# Interface mutations in a nanobody against Hemicentin-2

The target is Hemicentin-2 from Caerostris darwini, possibly a single domain of the protein.

Target sequence: MHFSVAVLSEIFLEAMVDTSAKMPCSVLQKTDDNVEFIFWYKNDGVNALYTLDARSRPLGEASHVRNETYGDRVKFYVTATQPYLQLDSLRADDSGAYFCRVDYQWSATELTKVNLIVIGKFFM

Starting nanobody, numbered sequentially along the chain: QVQLVESGGGLVQAGGSLRLSCAASRRTDRISEMAWFRQAPGKEREFVAKIRLSDGATTYGDSVKGRFTISRDNAEYLVYLQMDSLKPEDTAVYYCAARDKPVIDPGIPTKKYWGQGTQVTVSS

Co-folded model of the target and the binder:
């Protein structure tokens, strides 16, 4: 039997330039297992834009590390009823595929894919 | 690649005993924990027991505590599950699992390995 990473859900979002997007991540309550890491990636990027480290602690007490490129524009709300990454002050080049990777202690890694399209302002 | 091979499953009467074995297929100084899980038809996979290989620390699922004992062969990365006072509710496919030692870089997922499973059937 082969265990592989599969996209569990795929979501499409549109948001206006200079506003915010809330990109959901499916973080499942698993019987007798725990989250170890959550990573966010954009497109085919190899470096995470956001890392949550929950090793040896409850999810609400996890360590949060964000890529300096995004700085304060990005926050991950992991304890919300539906966990989500908020990306503020949207720019056109924020458009892309975002991947939330959830690594568990024993269960297979799970992915959520969010396709974000940032729409320019209307001057009408 | 590490492969895990379970053995020792079978049919046993209620109140009886059975010992499962799990062997890793190659040198295993990278493995930090080994565990047993079980899955009955129509139910979610359930944690049974784990052992940390560095110090021998053990953890048990509530439904088996006091009846099952996980142990290891110090030289072989062989893990055993001694199952005593078996009940029909213990009927399941039993899976051996293992985890590598965590890498320093949290962006690299900890590798996990699962066996093919061995059937345990407890008749009344």

All structures and binding effects described here are computed predictions rather than measurements.

## A35->L and P106->F

This variant scores far below the starting design, which remains the parent. In the parent, A35 in CDR1 lies against target W106, and P106 in CDR3 against target F37. The variant has no reliable pose. Both replacements are larger and may crowd these aromatic residues, but their effects cannot be separated.

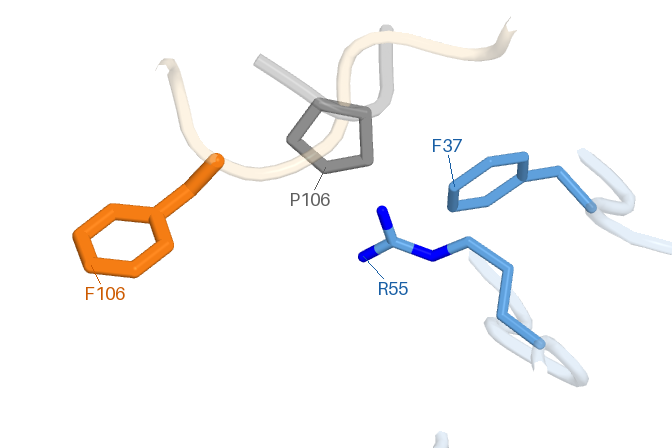
P106->F overlaid on the parent's pose near target F37 and R55, with the old side chain gray, the new one orange and target residues blue. In every panel, a dashed line is a polar contact in that particular model; the description keeps to bonds found in a majority of the models.

## P106->S and K112->T

The pair is predicted to be strongly deleterious. The parent's K112, in CDR3, rests on target W106 and hydrogen-bonds to the backbone of target Y104 and S107. Threonine is probably too short to do both, while serine offers target F37 less nonpolar surface than proline. No dependable pose emerges to distinguish these explanations.

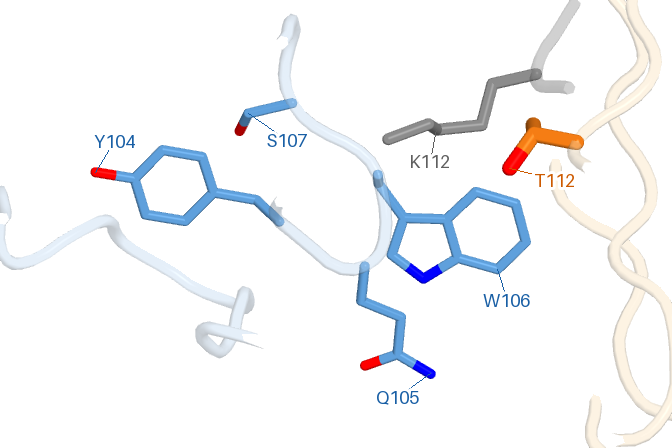
K112->T beside target Y104, Q105, W106 and S107.

## A35->M

Alone, this mutation is far inferior by the score and leaves the pose uncertain. The parent's A35 surrounds target W106 together with binder F37, A97, R99, K112 and W114. Since even flexible methionine is poorly tolerated, the space probably suits only a small side chain, consistent with the earlier leucine variant.

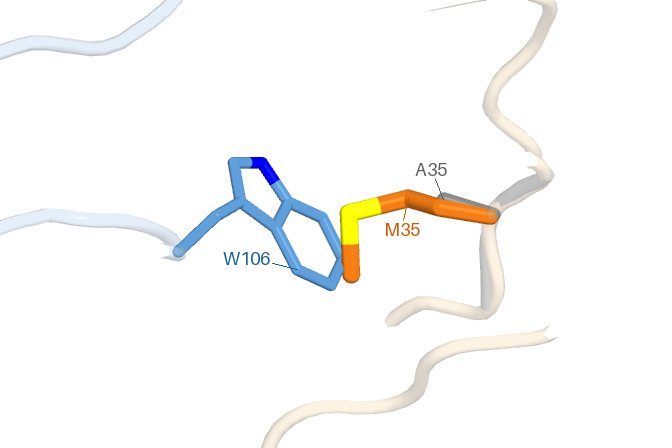
A35->M overlaid on the parent's pose at target W106.

## R99->L and P109->I

These CDR3 mutations score far below the parent, with no trustworthy pose. Binder R99 forms a salt bridge with target E36, hydrogen-bonds to the backbone of Q105 and lies against Q105 and W106. Leucine cannot supply the polar interactions, a plausible cause, although replacing binder P109, which contacts target R101, may also contribute.

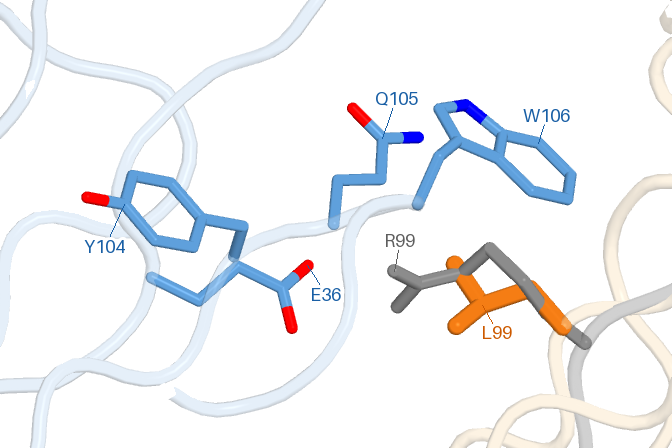
R99->L near target E36, Y104, Q105 and W106.

## G107->Y and P109->F

This variant scores above the starting design and becomes the parent. Binder G107 has a backbone hydrogen bond to target R101; tyrosine instead contacts target Y41 and V46 and hydrogen-bonds to the G45 backbone. Binder F109 keeps proline's contact with target R101 and adds V5 and T109.

CDR3 also appears to resettle: its P106 leaves target F37, while its P102 gains target E36, F37 and R55. Broader packing may explain the improvement, but neither mutation can be credited alone.

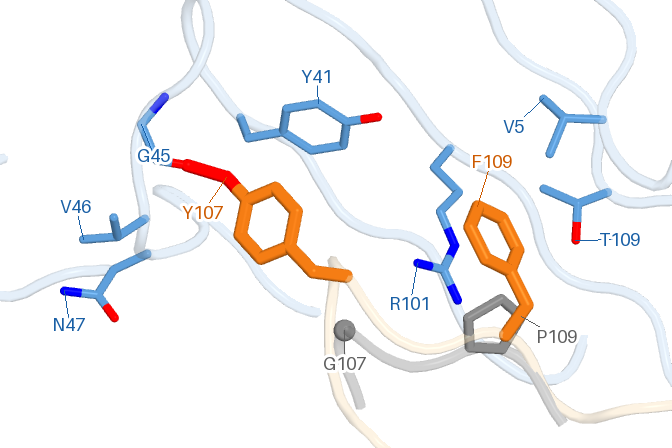
G107->Y and P109->F near target V5, Y41, G45, V46, R101 and T109, with the old binder overlaid on the new pose.

## D105->G and K112->E

A strongly deleterious effect is predicted, and the model settles on no clear pose. The parent's D105 only grazes target F39 and R101, though glycine could loosen CDR3. The likelier cause is glutamate at binder position 112, which cannot donate lysine's hydrogen bonds to the backbone of target Y104 and S107.

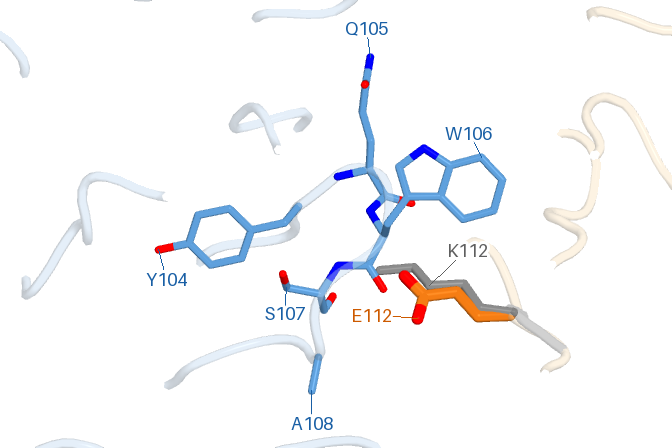
K112->E overlaid on the parent's pose beside target residues Y104 to A108.

## F109->Q and K112->L

By the score, this variant is inferior to the parent. Binder Q109 hydrogen-bonds to target T109 but gives up the ring's packing against V5, R101 and T109. Binder L112 retains contact with target W106 without lysine's hydrogen bonds. A new bond from binder R45 to the target W106 backbone apparently does not offset these combined losses.

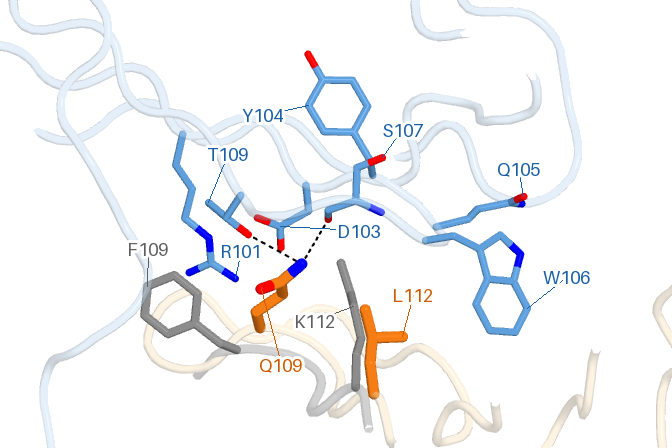
K112->L and F109->Q near target R101, Y104, W106, S107 and T109.

## P106->A and Y107->S

Together these mutations are predicted to be beneficial, and both are carried forward. Binder A106 preserves proline's contacts with target F39 and A48 and its backbone hydrogen bond to R101, while adding packing and a backbone hydrogen bond to Y41. Unlike proline, alanine has a backbone NH to donate, and may seat the loop more closely.

Binder S107 loses tyrosine's interactions and merely brushes target V46, while binder F109 gains target F3. The tyrosine is thus dispensable here, though the benefit belongs to the pair.

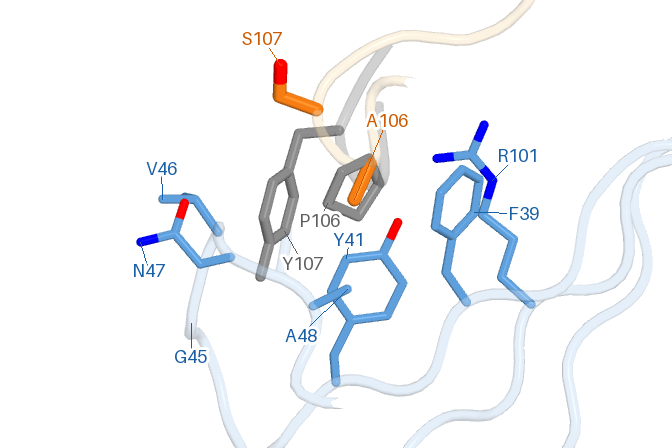
P106->A and Y107->S near target F39, Y41, V46, A48 and R101.

## A98->W and R99->V

The variant falls far below the parent in score and cannot be placed reliably. Valine removes the salt bridge from binder R99 to target E36 and offers less reach toward Q105 and W106. Binder A98 has only marginal contact with target W106, so a tryptophan there might disturb the base of CDR3 rather than add packing. Either change could be responsible.

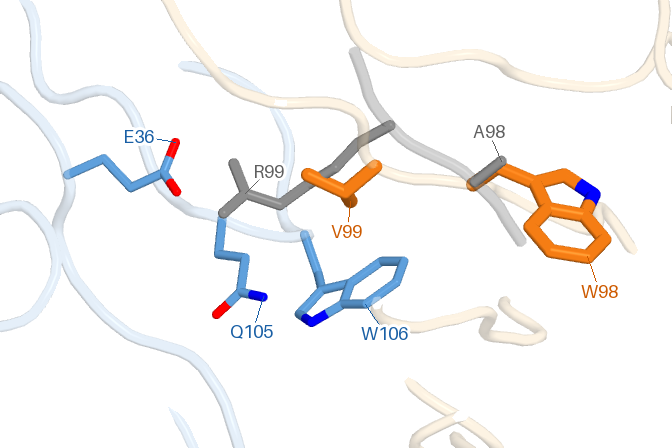
R99->V and A98->W near target E36, Q105 and W106.

## K112->G

This single mutation is predicted to be highly deleterious. Glycine makes no persistent target contact, forfeiting lysine's packing on target Q105 and W106 and its hydrogen bonds to the Y104 and S107 backbone. This isolates the importance of binder K112, whose long chain and terminal amine seem well matched to this target loop.

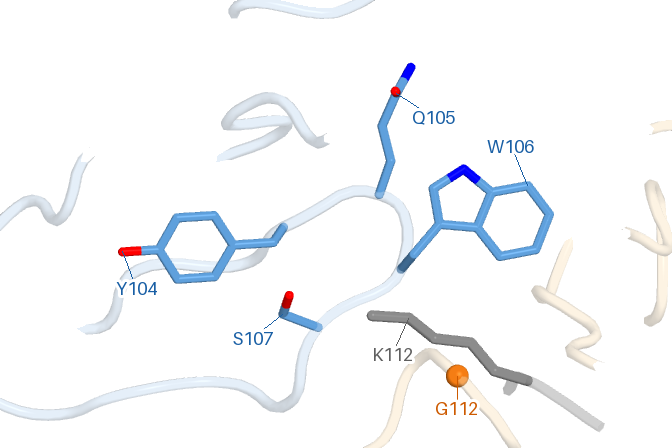
K112->G beside target Y104, Q105, W106 and S107.

## F109->Y

The predicted effect is neutral, and the parent keeps phenylalanine. Both rings lie against target R101 and T109, with tyrosine touching V5 where phenylalanine touches F3. The hydroxyl adds no evident hydrogen bond, suggesting that the shared ring supplies the useful interaction.

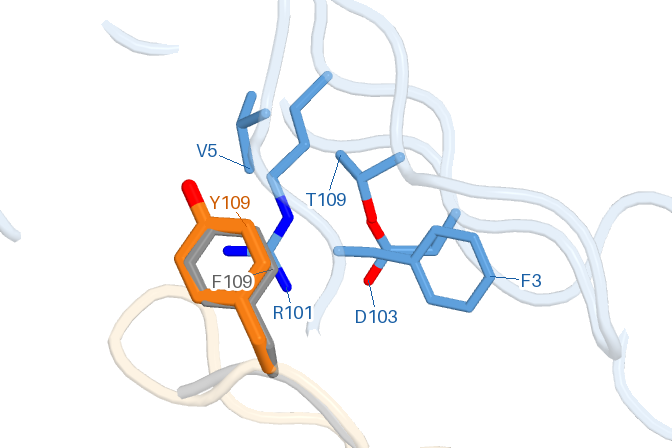
F109->Y near target F3, V5, R101 and T109.

## S107->R

Arginine scores above serine, and this variant becomes the parent. The slight touch on target V46 becomes a packing contact, plausibly through arginine's long aliphatic stem. No salt bridge appears, so the contacts do not establish a role for the charge.

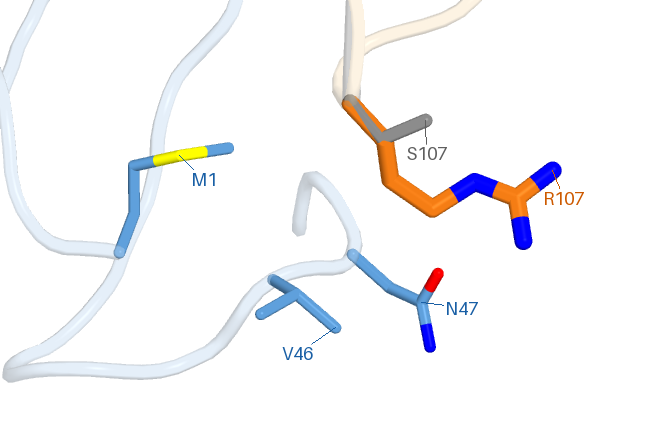
S107->R near target M1, V46 and N47.

## F109->D

Aspartate is far inferior by the score. It forms a salt bridge with target R101 but loses phenylalanine's packing on V5, R101 and T109. An exposed ion pair pays a desolvation cost and probably cannot replace the surface a ring covers, in keeping with the glutamine and tyrosine variants.

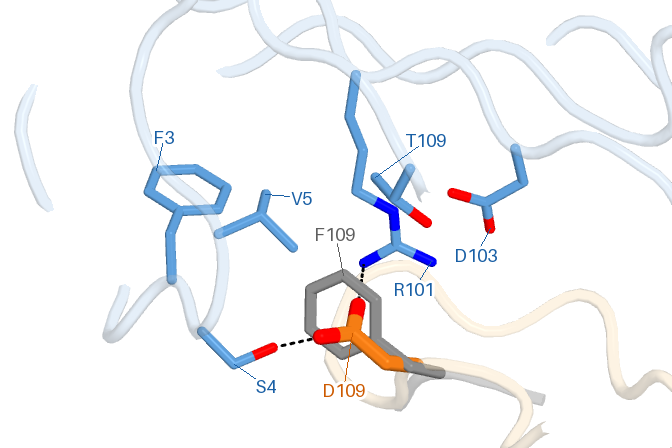
F109->D near target F3, V5, R101 and T109.

## D105->M and A106->L

This combination scores far below the parent. Binder M105 gains a backbone hydrogen bond to target R101, and binder E44 bonds to target T31. Binder L106 adds contacts with target V46 and N47 but loses alanine's backbone bonds to Y41 and R101.

Binder P102 also loses its packing on target E36 and R55, and binder I104 loses target T51. The added bulk may displace CDR3, although neither mutation is tested alone.

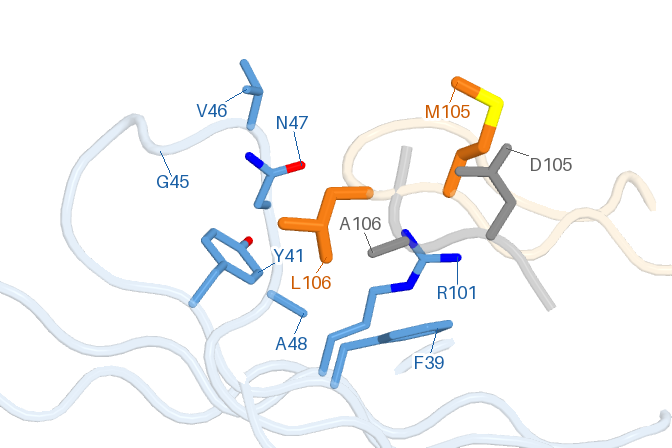
A106->L and D105->M near target F39, Y41, V46, N47, A48 and R101.

## P102->Y and K112->I

These mutations are predicted to be severely deleterious, leaving no credible pose. The parent's P102 fits against target E36, F37 and R55, with a backbone hydrogen bond to R55, an arrangement that tyrosine could disrupt. Isoleucine also removes the hydrogen bonds of binder K112, so the role of position 102 remains unresolved.

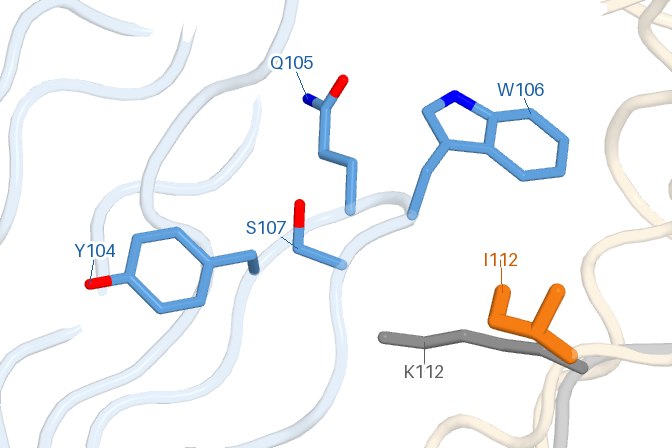
K112->I overlaid on the parent's pose beside target Y104, Q105, W106 and S107.

## The resulting design

The best design carries P106->A, G107->R and P109->F relative to the start. It scores far above the starting nanobody, and its interface is predicted with confidence.

Final sequence: QVQLVESGGGLVQAGGSLRLSCAASRRTDRISEMAWFRQAPGKEREFVAKIRLSDGATTYGDSVKGRFTISRDNAEYLVYLQMDSLKPEDTAVYYCAARDKPVIDARIFTKKYWGQGTQVTVSS

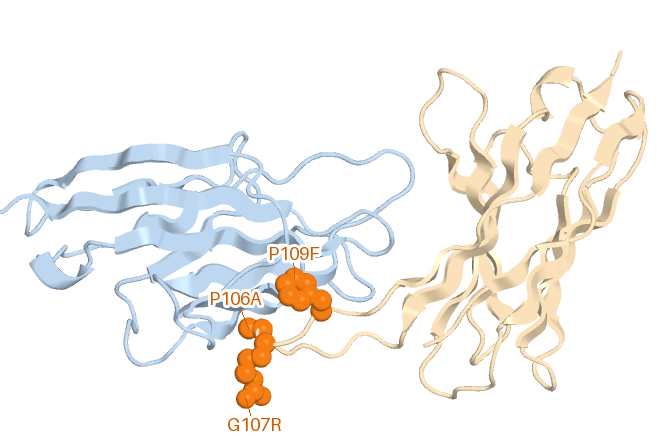
The final complex, with the target pale blue, the binder pale orange and the side chains that differ from the start as orange spheres.

## What the target favors

The predictions favor enclosing target W106 with binder E33, A35, F37, A97, R99 and K112. Position 35 is best kept small, and position 112 as lysine, which bonds to the target backbone. Binder R99 pairs with target E36 and appears worth keeping, although it is only ever replaced alongside another mutation.

Further along CDR3, P102 and I104 cover target F37 and R55, while the backbones of binder A106 and I108 bond to target R101. The modelled preferences are for compact alanine at 106, a long side chain such as arginine at 107 to reach target V46, and phenylalanine or tyrosine at 109 against target R101 and T109. They weigh against bulk at 35 and probably 106, against replacing K112, and against trading the ring at 109 for a small polar or acidic side chain.